Student: A lone tryptophan lies among the greasy and acidic side chains of this site, on a lipocalin-like protein from Actinomycetes.

The target is: MNEFVGSWELVAAAEEEFPETQYDDGDLVIGDVRLPLDEFNRRWLAGEVFTREPPLAPHTGLTLAIAEDGTFTETGAADISWFDDEGVLEPSARPFDGTLATSPAGTFLLGEEGLQAAVFADAKDLRLRIDDGDTGITDLITTGGNGLLRVMSVITDEMSPCRVRLAYRRT

The starting minibinder is: GSEREQIAKFMYAMFKLEFGEIILTFFKNNPGEDKEKALEIIDKQIERLEDFLEEHKDLDESIIEEIEDKLEELKDLKEELQ

A model of the two together, with the target as the first chain:
Amino acid sequence: MNEFVGSWELVAAAEEEFPETQYDDGDLVIGDVRLPLDEFNRRWLAGEVFTREPPLAPHTGLTLAIAEDGTFTETGAADISWFDDEGVLEPSARPFDGTLATSPAGTFLLGEEGLQAAVFADAKDLRLRIDDGDTGITDLITTGGNGLLRVMSVITDEMSPCRVRLAYRRT
Amino acid sequence: GSEREQIAKFMYAMFKLEFGEIILTFFKNNPGEDKEKALEIIDKQIERLEDFLEEHKDLDESIIEEIEDKLEELKDLKEELQ
């Protein structure tokens, strides 16, 4: 938790397209690799890159604040496409805020309206899973020195899952 | 629908199911004051997934079966928490 504490400003981003895949009788084929669909799903949500990692390009507009008591808040707006193919996104500010609670089963985000679960993997990785009813969001957040990388996966029942990589710097 | 649609709907359903399992596992290991809220959340997840399966009967049978199997596992875990 201590490595995450601070104020972080967005400096670069990359949209990650859902990989070219074929479905074959419970299996998913990516290039020359064949794996069960449920295994693909778990590895995708864990941040695994199945194709070439998209390069980060300069991008600004978001500030992420993580406090020592576990509260965190994101403010601002960034023109990052994770819901449509036109490259415009409204708005990425404040997907949520709350207090992280640590437990043997993981770290939980406790919001005003009840429990929203978060799973914490280790000291340098923070994993969040958020369900607002229609949209599932998985954040994989890692830090190193003055850098923070956020891999955000967005899952709905209406469109292909998308994933965005956000690079922040400590302010 | 399309192959990509099949994959997307599978991933959506599994996200809901896995989220529910995380919640139930937490409250099984940490019984306390928020157990009733956790059960309410799980009830809503189950209802939504049952509606989802009713709405998407055209999904591949192997996808439907895997979702249904996981849904039954979630229901069993919920009963253990009660």

Tutor: The binder has three helices, and the first supplies most of the interface. All structures and outcomes here are computed, not measured.

Student: How does Ile7→Arg/Ile22→Val rate as a change to the binder?

Tutor: Harmful, by prediction, so the start remains our reference. In helix 1, Ile7 rests against the target's Phe18, Leu28 and Leu37, and Ile22 against its Val119. The variant cannot be placed reliably; perhaps that greasy patch rejects arginine's charge.

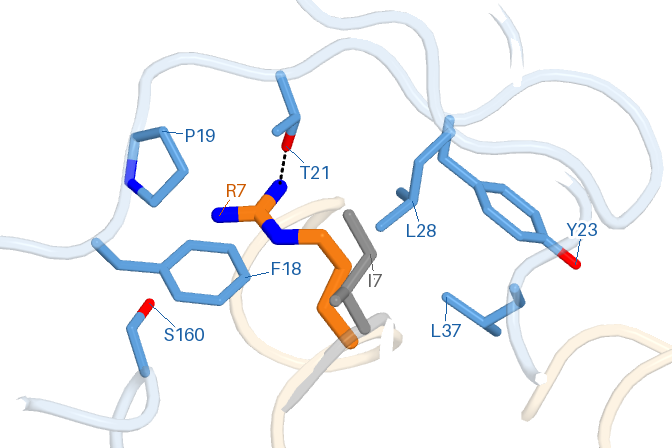
Ile7→Arg, with the old side chain gray, the new orange, and target residues including Phe18, Leu28 and Leu37 blue. The close-ups each come from a single predicted structure, whose polar contacts are dashed; a bond that most other predictions lack is treated as absent in the text.

Student: Which way, if any, would Met11→Asn/Glu18→Thr move binding?

Tutor: Far downward, in the model. Met11 nestles among the target's Phe18, Phe40 and Trp44, while Glu18 pairs with its Arg129. No trustworthy complex emerges, plausibly because a hydrophobic anchor and a salt bridge disappear together.

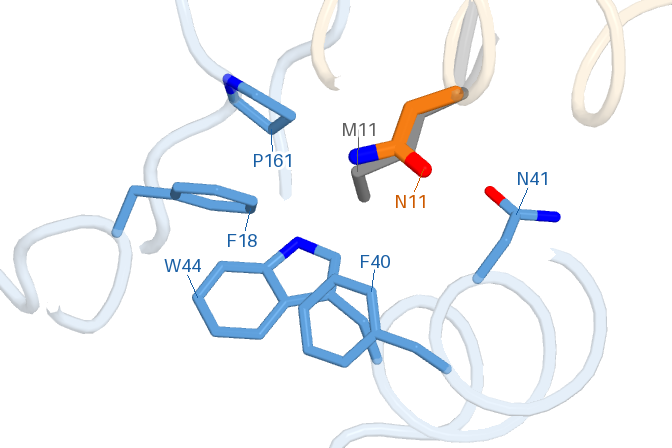
Met11→Asn beside target Phe18, Phe40 and Trp44.

Student: Would Tyr12→Asn/Glu66→His be a stronger or weaker candidate?

Tutor: Weaker, the prediction suggests. Asn12 still touches target Thr156 and Asp157, and His66, in helix 3, removes a like charge near target Asp38. Losing the aromatic ring may outweigh that relief.

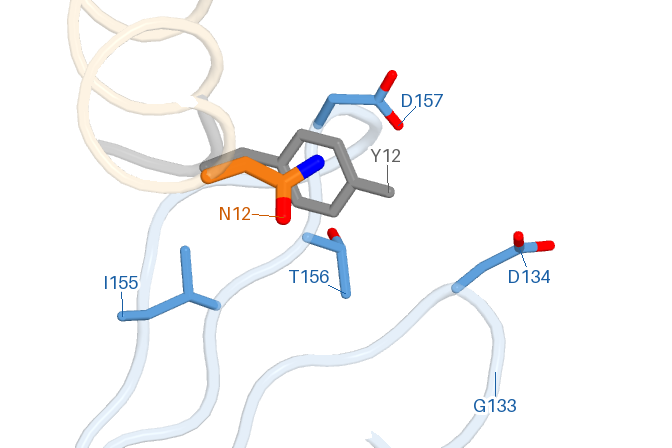
Tyr12→Asn beside target Thr156 and Asp157.

Student: How would you rate Glu3→Asp/Tyr12→Phe?

Tutor: Beneficial, by prediction, and it becomes the reference. Asp3 hydrogen-bonds to the backbone of target Tyr23, while Phe12, lacking the hydroxyl, adds packing against target Asp134 and Ile155. Either edit could be responsible.

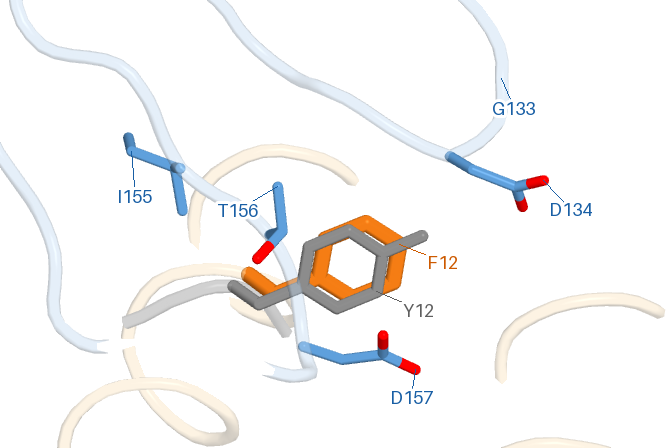
Tyr12→Phe among target Asp134, Ile155 and Asp157.

Student: Where would Lys16→His/Asp60→Trp take binding?

Tutor: Downward, as computed. Lys16 forms a salt bridge with target Asp131 and a hydrogen bond to the backbone of its Gly133; the shorter histidine only grazes them. Trp60, in a binder loop, also gives up a hydrogen bond to target Tyr23.

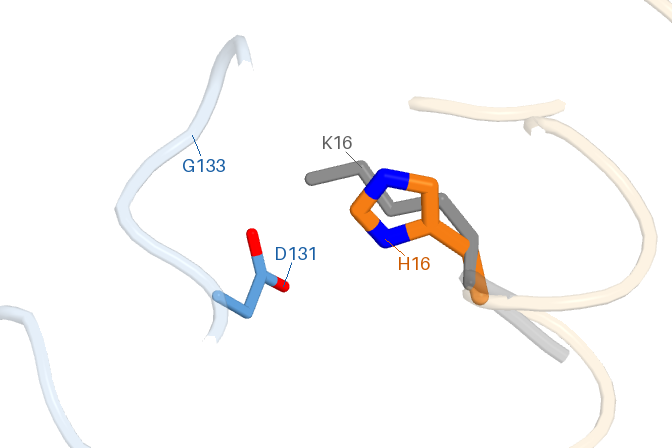
Lys16→His near target Asp131 and Gly133.

Student: Is Ala8→Gln/Phe12→Asp stronger or weaker?

Tutor: Weaker, in the model. Gln8 gains hydrogen bonds to the target backbone at Asp157 and Ser160, but Asp12 replaces a ring with a negative charge beside that same Asp157. Repulsion and lost packing probably dominate.

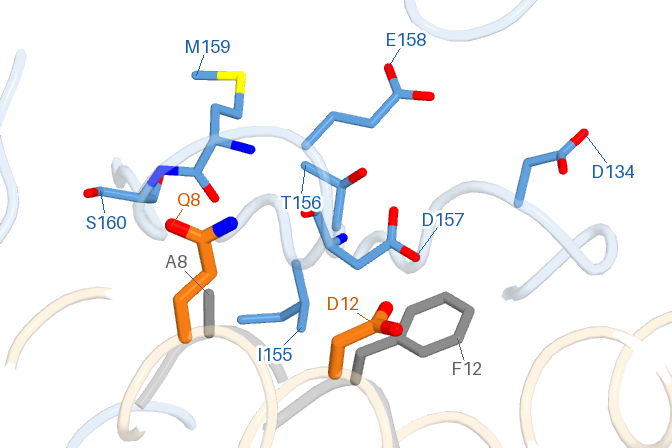
Ala8→Gln/Phe12→Asp near target Ile155, Asp157 and Ser160.

Student: What is the verdict on Met14→Thr/Lys16→Asn?

Tutor: Very harmful, by prediction. Position 14 hardly meets the target either way, but Asn16 loses lysine's hold on target Asp131 and Gly133. The binder's Gln45 and Arg48 lose polar links too, suggesting that lysine supports a wider network.

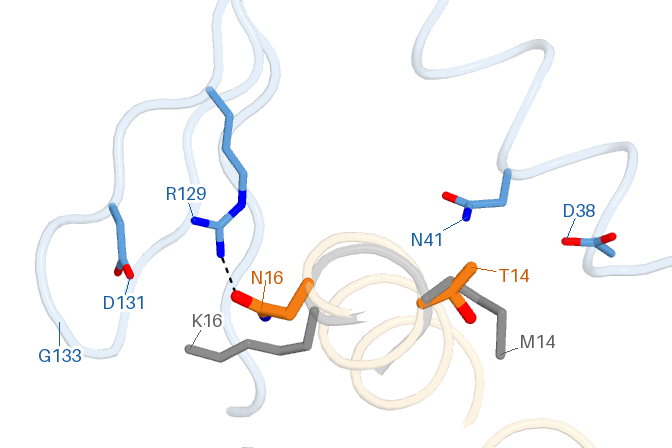
Met14→Thr/Lys16→Asn with target Asn41, Asp131 and Gly133.

Student: Would Ile7→Val/Met14→Lys shift binding?

Tutor: Predicted binding stays put, and so does the reference. Val7 keeps isoleucine's hydrophobic partners and adds target Phe40. Lys14 gains a salt bridge to target Asp38, without evident net benefit.

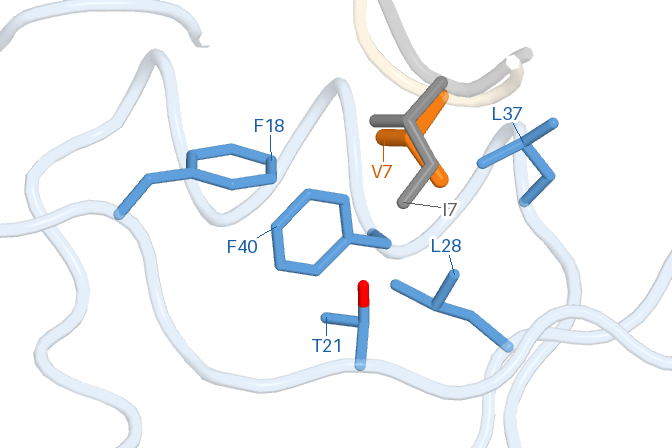
Ile7→Val among target Phe18, Leu28, Leu37 and Phe40.

Student: Does Ile7→Leu/Lys16→Tyr make a stronger or weaker candidate?

Tutor: Weaker, as modelled. Leu7 trades target Leu37 for Phe40. Tyr16 hydrogen-bonds to target Asp131 and Gly133 but cannot form a salt bridge, hinting that the charge itself matters.

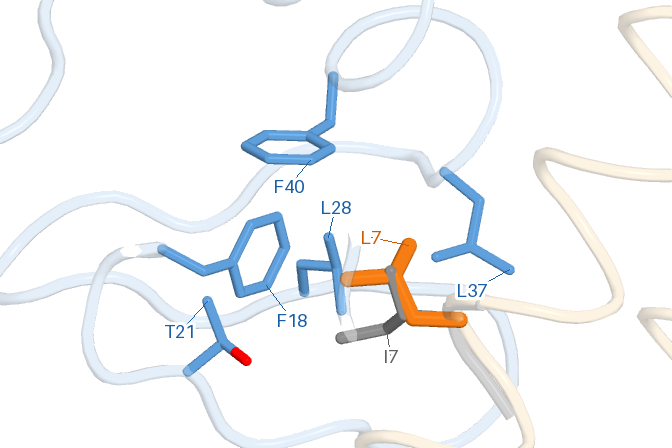
Ile7→Leu near target Phe18, Leu37 and Phe40.

Student: How does Phe15→Leu/Ile22→Trp rate?

Tutor: Neutral, by prediction, and it is not kept. Leu15 loses the ring's contacts with target Asp131, Ile137 and Thr138, while Trp22 spreads across target Ala118, Phe120 and Arg129. Loss and gain may cancel.

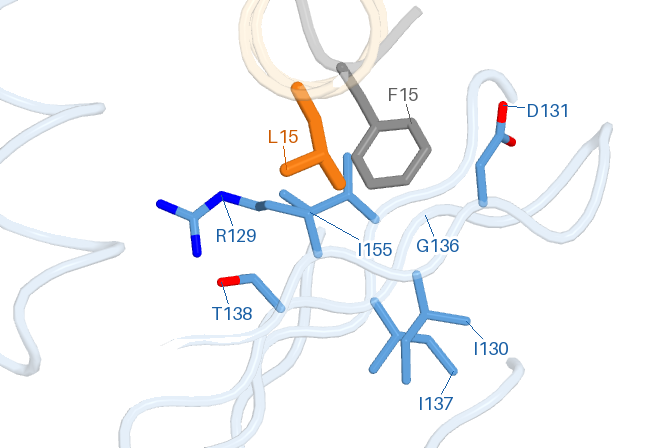
Phe15→Leu among target Arg129, Gly136 and Ile155.

Student: In what direction would Ala8→Leu/Phe10→Tyr move binding?

Tutor: Upward, in the model, so both edits join the reference. Leu8 reaches target Ser160 as well as Pro161, and Tyr10 adds target Asn41 to Leu37 and Asp38. Both seem to fill spare room along helix 1, though their shares cannot be separated.

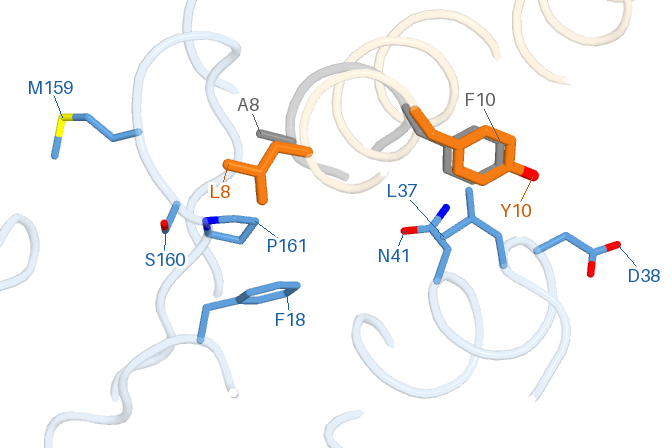
Ala8→Leu/Phe10→Tyr with target Leu37, Asn41, Ser160 and Pro161.

Student: Would Phe26→Val/Asp34→Tyr be stronger or weaker?

Tutor: Neither; it is computed as equivalent, and the reference stands. Val26 keeps target Phe108 but loses Ser103. Tyr34, in helix 2, finds new packing on target Leu110 and Leu115, possibly compensating.

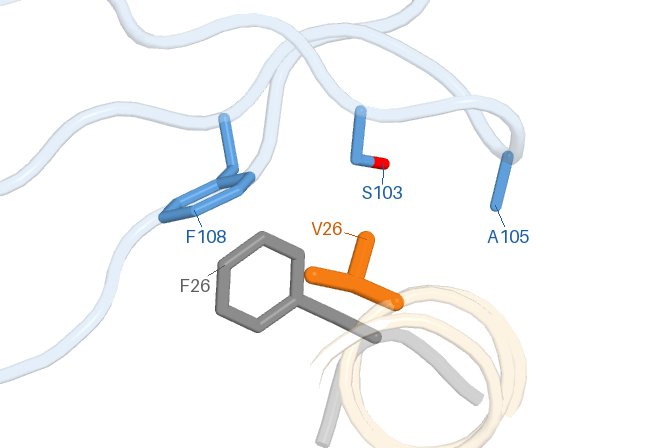
Phe26→Val beside target Ser103, Ala105 and Phe108.

Student: How would you judge Glu18→Trp/Ile63→Tyr?

Tutor: Very harmful, by prediction. Trp18 leans on target Leu45 and forfeits the salt bridge to its Arg129, while Tyr63 keeps isoleucine's partners. The broken charge pair is the likelier cause.

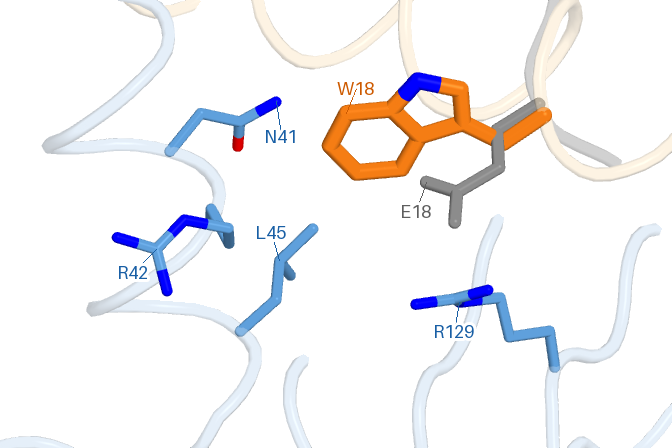
Glu18→Trp near target Leu45 and Arg129.

Student: Which way does Phe19→Tyr/Lys37→Asn send binding?

Tutor: Neither way, as modelled, so neither edit is kept. Tyr19 still lies against target Arg129 and Asp131, with no new hydrogen bond from its hydroxyl. Binder position 37 only skims the target, before and after.

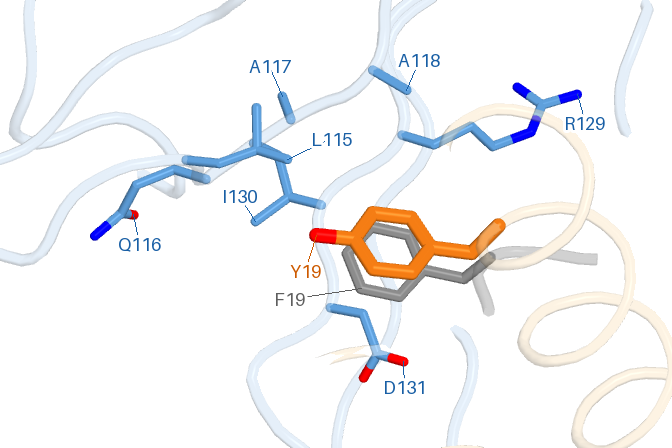
Phe19→Tyr beside target Arg129, Ile130 and Asp131.

Student: Is Phe15→Arg/Ile22→Leu a stronger or weaker prospect?

Tutor: Weaker, the prediction suggests. Arg15 bonds to the target backbone at Gly136 and Ser153 but abandons the ring's packing on target Arg129, Asp131 and Ile137. Leu22 retains target Phe120. A long, charged chain may fit position 15 poorly.

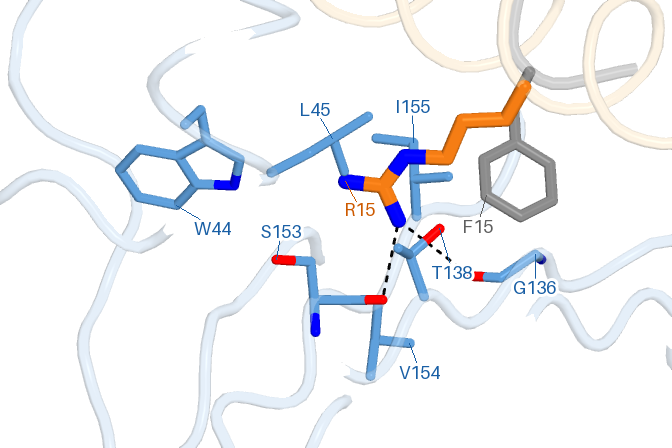
Phe15→Arg among target Leu45, Gly136, Ser153 and Ile155.

Student: What rating does Asp3→Val/Lys37→Asn get?

Tutor: Harmful, as computed. Val3 touches target Gln22 and Tyr23 just as aspartate does, and Asn37 remains peripheral. Since Asn37 also appears in a neutral variant, suspicion falls on valine, though its own contacts offer no explanation.

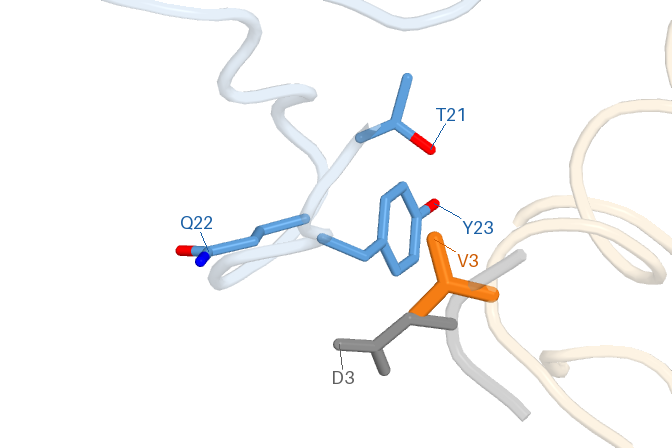
Asp3→Val beside target Thr21, Gln22 and Tyr23.

Student: Would Met14→Ile/Ile22→Leu move binding up or down?

Tutor: It is expected to stay level, leaving the reference unchanged. Position 14 still just brushes target Asn41, and Leu22 keeps target Phe120 while losing Phe108. This tolerance points to arginine as the problem in Phe15→Arg/Ile22→Leu.

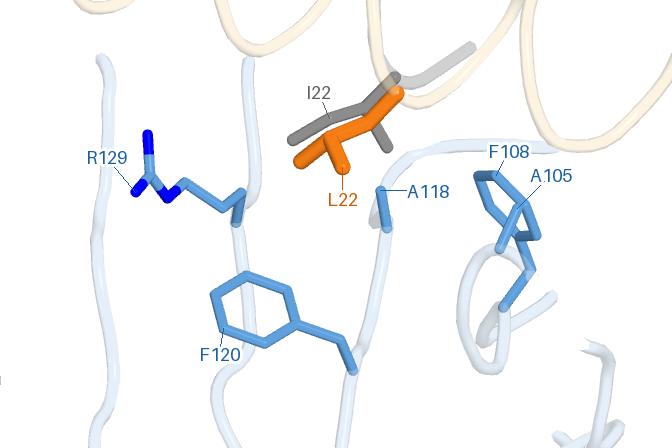
Ile22→Leu near target Phe108 and Phe120.

Student: Would Gly1→Leu/Phe15→His be stronger or weaker?

Tutor: Stronger, by prediction, and it becomes the reference. His15 preserves the ring's packing and adds hydrogen bonds to target Asp131, Thr138 and the backbone of Ile137. Position 1 makes no lasting contact either way, so histidine probably helps by satisfying polar groups that phenylalanine cannot.

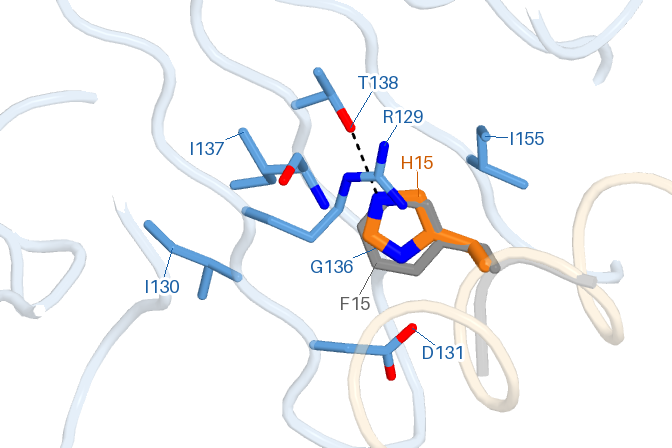
Phe15→His among target Asp131, Ile137 and Thr138.

Student: Which design comes out best overall?

Tutor: This one, predicted to be far better than the start. It carries Gly1→Leu/Glu3→Asp/Ala8→Leu/Phe10→Tyr/Tyr12→Phe/Phe15→His.

Its sequence is: LSDREQILKYMFAMHKLEFGEIILTFFKNNPGEDKEKALEIIDKQIERLEDFLEEHKDLDESIIEEIEDKLEELKDLKEELQ

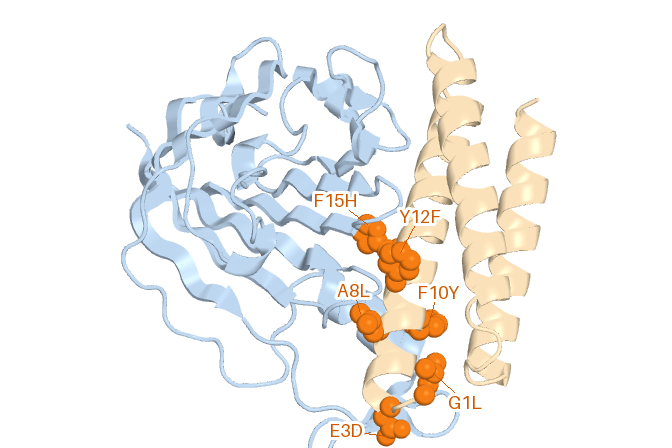
The whole final complex, with the target pale blue, the binder pale orange, and side chains that differ from the start as orange spheres.

Student: So what does this target want from a binder?

Tutor: The predictions favor a first helix that is hydrophobic in one stretch and precisely polar in the next. On the binder, that means isoleucine or valine at 7, Leu8, Tyr10, Met11 and Phe12 for packing, with Asp3 at the edge. Then come His15, a ring that can hydrogen-bond, and Lys16 and Glu18, whose charges complement the target's Asp131 and Arg129. Binder positions 14 and 22 appear more forgiving.

Because the edits come in pairs, individual preferences are inferences. Still, the predictions argue against arginine at 7 or 15, small polar side chains at 11 or 12, and giving up the salt bridge at either 16 or 18.